# Designing a nanobody against chorismate mutase

Let's begin with an aspartate. It sits on a helix of our target, chorismate mutase, and presents its negative charge to the nanobody we are about to edit. We have neither made nor tested any of these binders, so every structure and every effect on binding is a prediction.

Here is the target: MLEKSMSPKAPKCETMADVRREVDRLDRELVVLLAERQAMMDEAARIKQSRDLVRDEERVEQVVANVLAEAKKTGLSAAIAEPVWRLLIEKSIEHEFGTFDEIRKPR

And here is the starting nanobody: EVQLVESGGGLVQAGGSLGLSCSASGLTFSDYDMGWYRQAPGKQREFVARIYVNGLIIYADTVKGRFTISRDNAKNTVYLQMNSLKPEDTAVYYCSSRNAYFKWYWGQGTLVTVSS

Structure prediction before any mutation:
């Protein structure tokens, strides 16, 4: 049990306005983390020595397995987590290819 | 139309300092990741530094501690302060930008020559 500040638990949502406000807050936090994750695709593109290293199917399946394990631990539905992360990974691979190619273009 | 114009290049002695700037037009500057790359004769273009919209900054290992990237969103300008310059830093330096849909734009480059 980590240190607890003396803040009381806020009441649960009573209106749809409350729900939407909390979802919007959470989405802002999620987008921050996704932007940080995306920056690591730029680093991967810089570091990898050849284009054929960008797509690694064994790594894709490992990432999905890791996410599903984390989802189980945190209570996130696998029905949400798996398709979301498979799409995120695919778009991240497309981003990484784009950065890989662009930074190596002749001028 | 997006344009990036670098300035500040020139001849400098080893151990000296030089500041580069890149003025951007035709874009909402605060929405763009900005960066610097360089290319020496006969070499591949290499990454120098990047500053993201969210404030994250990444440097190449070869310039860490000597170079500083910064941006001024009010002036639509990204900067590269280069200190403790070495002959190996001699290159054409290119400004880059990338929009929210990850379309890249590049400047024409500015030459930096570091003499011993």
């Amino acid at each position: 049990m980590l240190e607890k500040s003396m803040s009381p638990k806020a009441p649960k949502c009573e209106t749809m306005a409350d729900v939407r406000r909390e979802v919007d807050r959470l989405d802002r936090e999620l987008v921050v983390l996704l932007a940080e994750r995306q920056a690591m695709m730029d680093e991967a593109a810089r570091i990898k020595q050849s284009r054929d290293l960008v797509r690694d199917e064994e790594r894709v399946e490992q990432v999905v397995a890791n996410v599903l394990a984390e989802a189980k631990k945190t209570g996130l539905s696998a029905a949400i987590a798996e398709p979301v992360w498979r799409l995120l990974i695919e778009k991240s691979i497309e981003h990484e290819f784009g950065t890989f190619d662009e930074i190596r273009k002749p001028r | 139309e997006v344009q990036l114009v670098e300035s500040g290049g020139g001849l400098v002695q080893a151990g000296g300092s030089l500041g580069l700037s890149c003025s951007a037009s035709g874009l909402t500057f605060s929405d763009y990741d900005m960066g610097w790359y360089r290319q020496a004769p006969g070499k591949q273009r290499e990454f120098v530094a990047r500053i993201y919209v969210n404030g994250l900054i990444i440097y190449a290992d070869t310039v860490k501690g000597r170079f500083t990237i910064s941006r001024d969103n009010a002036k639509n300008t990204v900067y590269l302060q280069m200190n403790s310059l070495k002959p190996e830093d001699t290159a054409v330096y290119y400004c880059s930008s990338r929009n929210a849909y990850f379309k890249w734009y590049w400047g024409q480059g500015t030459l930096v020559t570091v003499s011993s």

Numbering runs sequentially along each chain, with no antibody scheme. Our aspartate is the target's D42. The nanobody meets it with R50 and Y52 from CDR2 and R98 from CDR3, two of its variable loops. Elsewhere, CDR3 and the framework lie against the target's stretch from H95 to R107. Each round makes one swap in the best design so far.

Round 1. We try R98S in CDR3, and the variant is predicted to bind worse. The arginine forms a salt bridge with the target's D42 and a hydrogen bond to its T99. Serine is uncharged and probably too short to do either job, although the variant has no reliable modelled pose in which to check. We keep arginine.

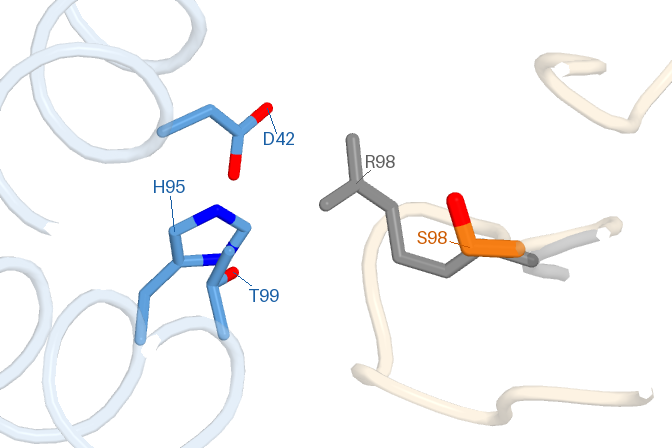
R98S laid onto the earlier design's pose, with the old side chain in gray, the new one in orange and the target's D42, H95 and T99 in blue. Throughout, dashed lines are the polar contacts of just the one model drawn; the text goes by what most predictions agree on, which may be fewer bonds.

Round 2. With I58T in CDR2, the nanobody is predicted to bind better. Isoleucine only grazes the target's E43, whereas threonine settles against it. A smaller, more polar side chain is plausibly a more comfortable neighbor for a glutamate, even though no new hydrogen bond appears. We carry T58 forward.

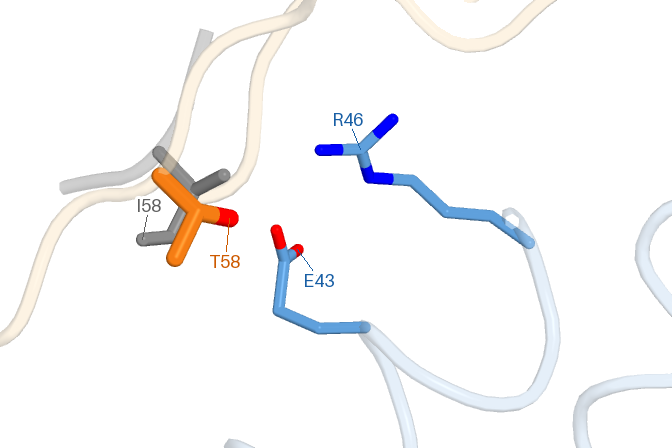
I58T beside the target's E43 and R46.

Round 3. Next comes N54F, also in CDR2, and it is predicted to bind better. Asparagine hardly reaches the target's A35, while phenylalanine lies against both A35 and E36. The ring likely gains by covering the alanine's methyl group and the nonpolar part of the glutamate. Elsewhere, the binder's W106 gains packing against the target's E102, and Y52 loses its packing against D42. F54 joins T58 in the best design so far.

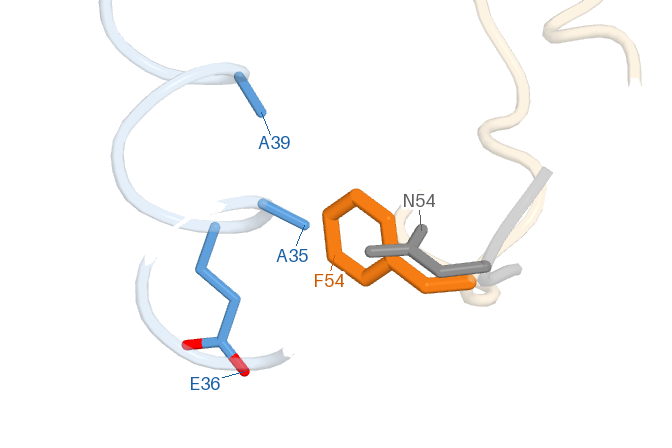
N54F with the target's A35, E36 and A39.

Round 4. F54Y adds a hydroxyl to that ring, and the result is predicted to bind worse. Tyrosine still rests on the target's A35 and E36 and even adds a hydrogen bond to the A35 backbone, while the binder's W106 loses its packing on the target's E102. Perhaps the new bond doesn't repay the cost of taking the hydroxyl out of water, but the contacts alone don't settle it. Phenylalanine stays.

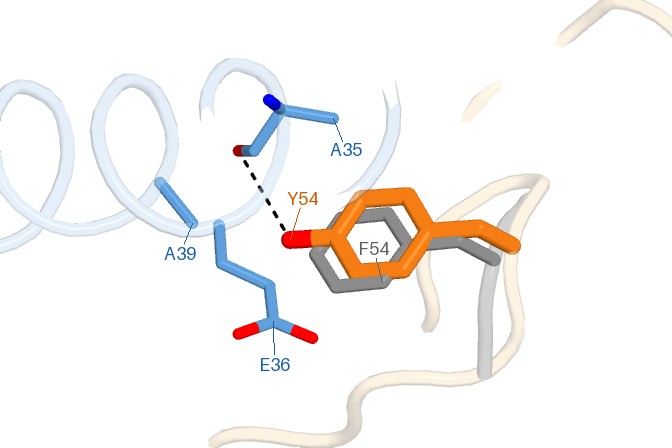
F54Y alongside the target's A35, E36 and A39.

Round 5. The CDR2 swap Y59W is predicted to bind about as well as the best design so far. Tyrosine just brushes the target's R46. Tryptophan makes a hydrogen bond to it, but through the binder's backbone, so the larger ring has no clear job. The binder's W106 also loses its packing against the target's E102, and the two changes may cancel. We retain Y59.

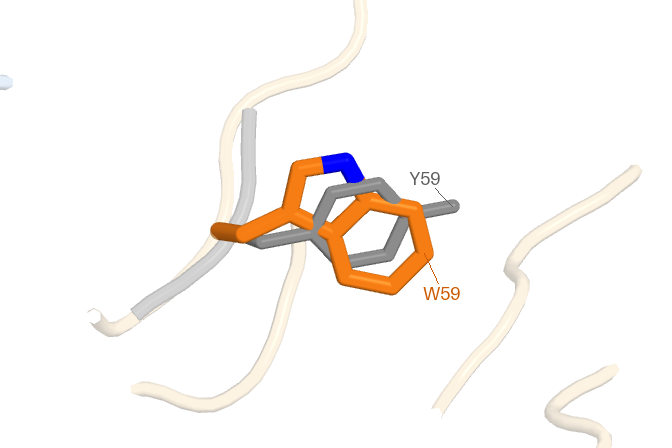
Y59W, with no target residue near enough to draw.

Round 6. When we make Y52E in CDR2, the design is predicted to bind far worse. Tyrosine covers the target's A39 and hydrogen-bonds to D42, and with glutamate no dependable pose emerges. The likely trouble is twofold: we remove the ring from the alanine, and we bring a negative charge toward the aspartate. We stay with Y52.

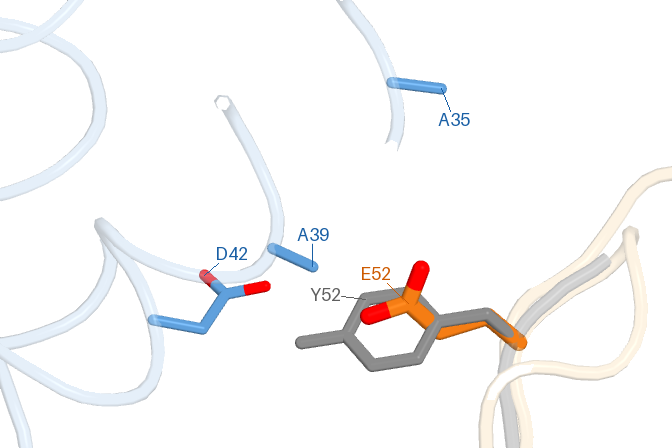
Y52E laid onto the earlier design's pose, with the target's A35, A39 and D42.

Round 7. Back in CDR3, R98W is predicted to bind far worse. Arginine's salt bridge to the target's D42 and hydrogen bond to T99 give way to glancing contact with D42 and H95. The binder's R50 leaves D42 for a salt bridge with the target's E43, and the binder's W104 loses its hold on the target's T99 and I103. It seems that a bulky ring both fails to replace the charge and unsettles its neighbors. Arginine remains.

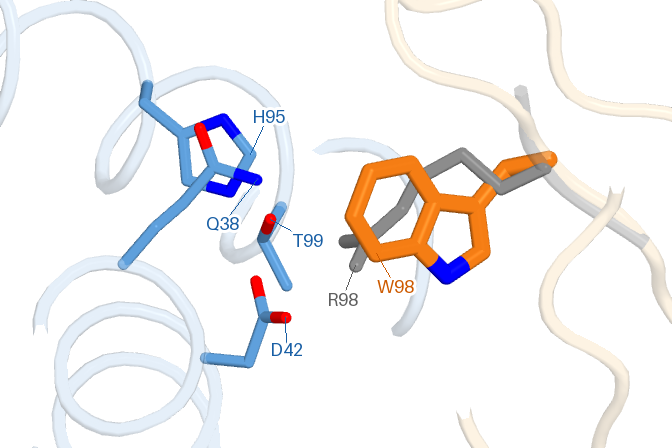
R98W among the target's Q38, D42, H95 and T99.

Round 8. W104R, another CDR3 swap, gives a nanobody that is predicted to bind far worse. Tryptophan spreads across the target's T99, E102 and I103. You might imagine arginine pairing with that glutamate, but the variant cannot be placed on the target with confidence. The patch probably needs the broad, flat surface of the ring, which a flexible charged chain cannot supply. We keep W104.

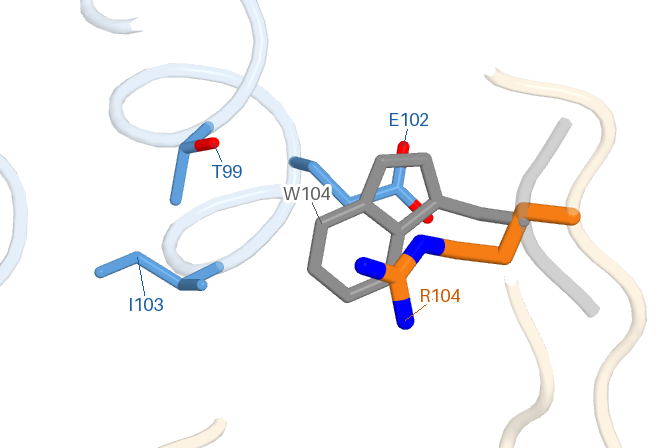
W104R with the target's T99, E102 and I103.

Round 9. Now we make F102N in CDR3, and this design is predicted to bind better. Going into the round, phenylalanine leans on the target's H95 and G98. Asparagine stays against H95 and adds hydrogen bonds to the H95 backbone and to T99, which suggests that a compact amide suits the polar groups here. Meanwhile, the binder's Y52 regains its packing on the target's D42 as R50 gives up its own. N102 goes forward with T58 and F54.

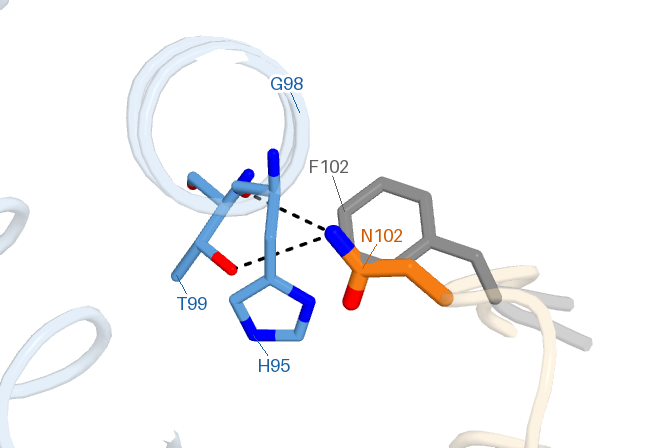
F102N next to the target's H95, G98 and T99.

Round 10. A100S, in the same loop, is predicted to leave binding about the same. Neither alanine nor serine keeps up any contact with the target, so the added hydroxyl apparently has nothing to work with. We leave the alanine in place.

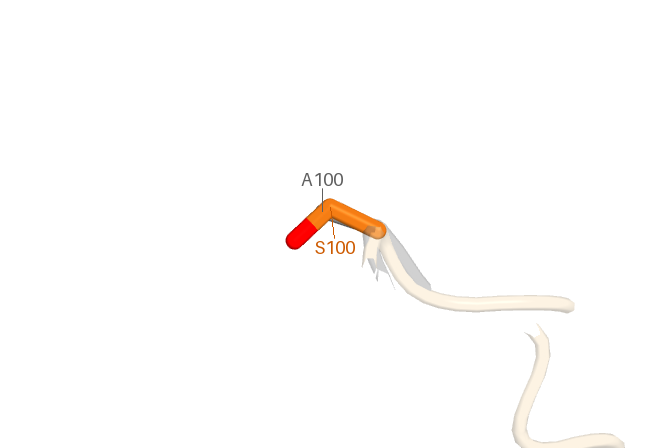
A100S, with no target residue close enough to show.

Round 11. Over in CDR1, D31E makes essentially no difference to predicted binding. The swap keeps the negative charge and lengthens the side chain by one carbon, but neither version engages the target consistently. The best design so far keeps D31.

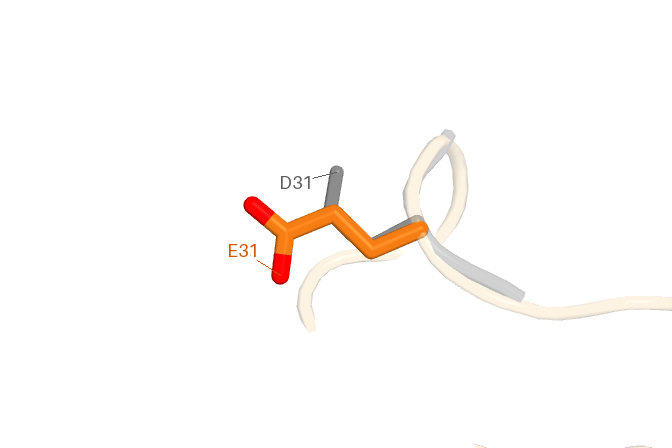
D31E, with no target residue within drawing range.

Round 12. We return to CDR2 for Y52N, which is predicted to bind far worse. Tyrosine now packs against the target's A39 and D42 and hydrogen-bonds to the latter, whereas asparagine holds on to nothing. The pose shifts, so the binder's F54 loses the target's A35 and E36, and T58 loses E43. Asparagine is neutral, so charge repulsion cannot be the whole story at this position. The tyrosine seems to seat the loop, and we keep it.

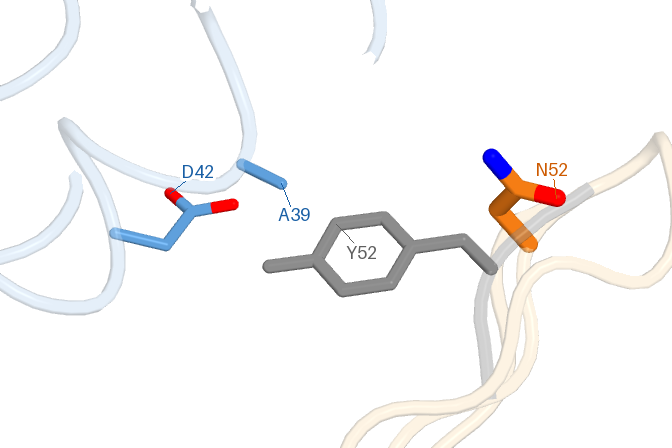
Y52N near the target's A39 and D42.

Round 13. We try F54Y with N102 now in place, and the variant is predicted to bind worse. As before, tyrosine keeps the ring's contacts with the target's A35 and E36 and adds a hydrogen bond to the A35 backbone. This time the binder's framework residue R45 also gains packing against the target's R107. These contacts don't explain the decline, and they remind us that an extra hydrogen bond need not be a net gain. F54 stays.

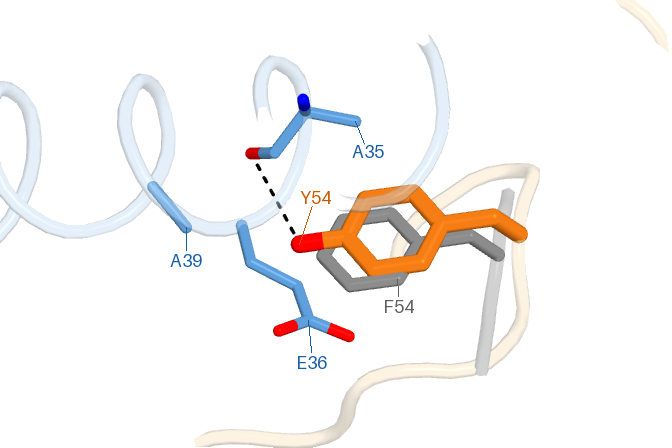
F54Y shown with the target's A35, E36 and A39.

Round 14. Trimming the CDR3 arginine with R98A gives a design that is predicted to bind worse. Alanine makes no lasting contact, so this position's links to the target's D42 and T99 disappear. The binder's R50 forms a salt bridge with D42 instead, which may cushion the loss but does not make up for it. We keep R98.

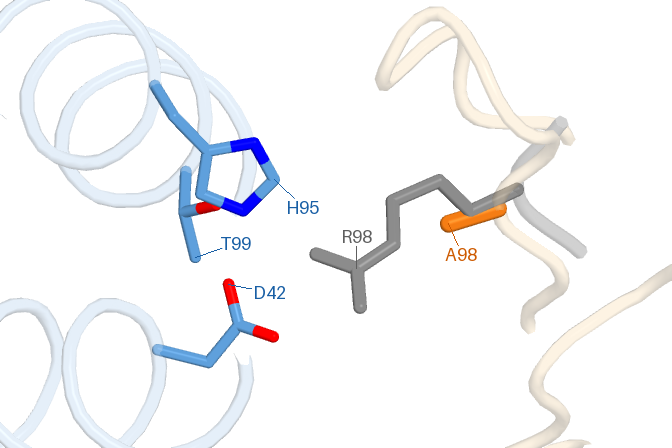
R98A with the target's D42, H95 and T99.

Round 15. With F54H in CDR2, the nanobody is predicted to bind worse. Phenylalanine spans the target's A35 and E36, while the smaller, more polar histidine rests only on A35. Taken with asparagine and tyrosine, this suggests that the spot prefers a ring without polar groups. We hold on to phenylalanine.

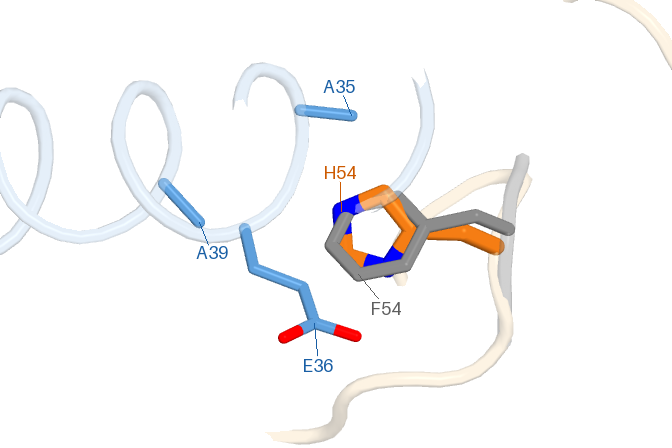
F54H beside the target's A35, E36 and A39.

Round 16. Y52V, in the same loop, is predicted to bind far worse. Valine keeps none of tyrosine's contacts with the target's A39 and D42. Once more the binder's F54 comes away from the target's A35 and E36, and T58 from E43. A short hydrophobic side chain apparently cannot stand in for tyrosine's reach and hydrogen bond, so Y52 remains.

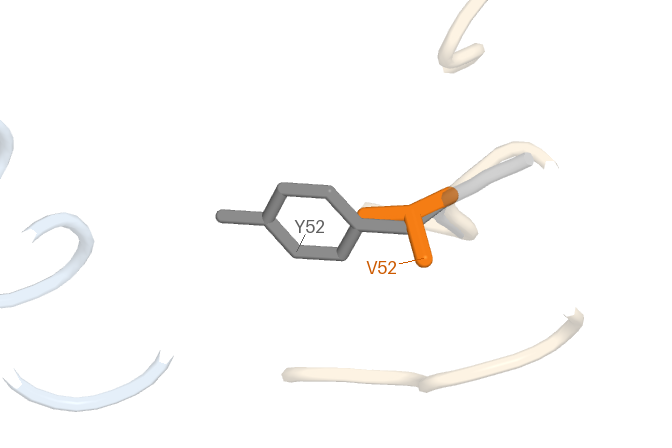
Y52V with the old binder laid onto the new pose and no target residue close enough to draw.

The best design overall is the one from round 9. It carries N54F+I58T+F102N and is predicted to bind far better than the starting nanobody, with a confidently modelled interface.

Here is its sequence: EVQLVESGGGLVQAGGSLGLSCSASGLTFSDYDMGWYRQAPGKQREFVARIYVFGLITYADTVKGRFTISRDNAKNTVYLQMNSLKPEDTAVYYCSSRNAYNKWYWGQGTLVTVSS

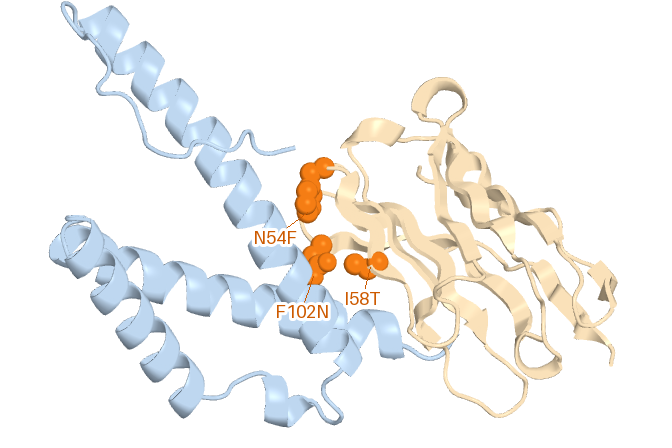
The whole final complex, with the target in pale blue, the binder in pale orange and the side chains changed by N54F+I58T+F102N as orange spheres.

So what does this target want? At its D42, the predictions favor the binder's R98, a long positive side chain that also reaches the target's T99, and the binder's Y52, which offers a hydrogen bond and a ring over the target's A39. On the target's T99, E102 and I103, they favor the broad aromatic face of W104. These three binder positions appear to carry the interface. The framework's Y37, R45, F47, Y94 and W106 also make contact, though no round tests them.

Around that core, the predictions favor matching each binder position to its local surface: a nonpolar ring at 54 for the target's A35 and E36, a small polar threonine at 58 for its E43, and an amide at 102 for its H95 and T99. They show little to gain from the swaps tried at binder positions 31, 59 and 100. And they advise against shortening Y52 or making it acidic, trading R98 for a neutral side chain whether small or large, replacing W104 with arginine, or putting a polar ring at 54.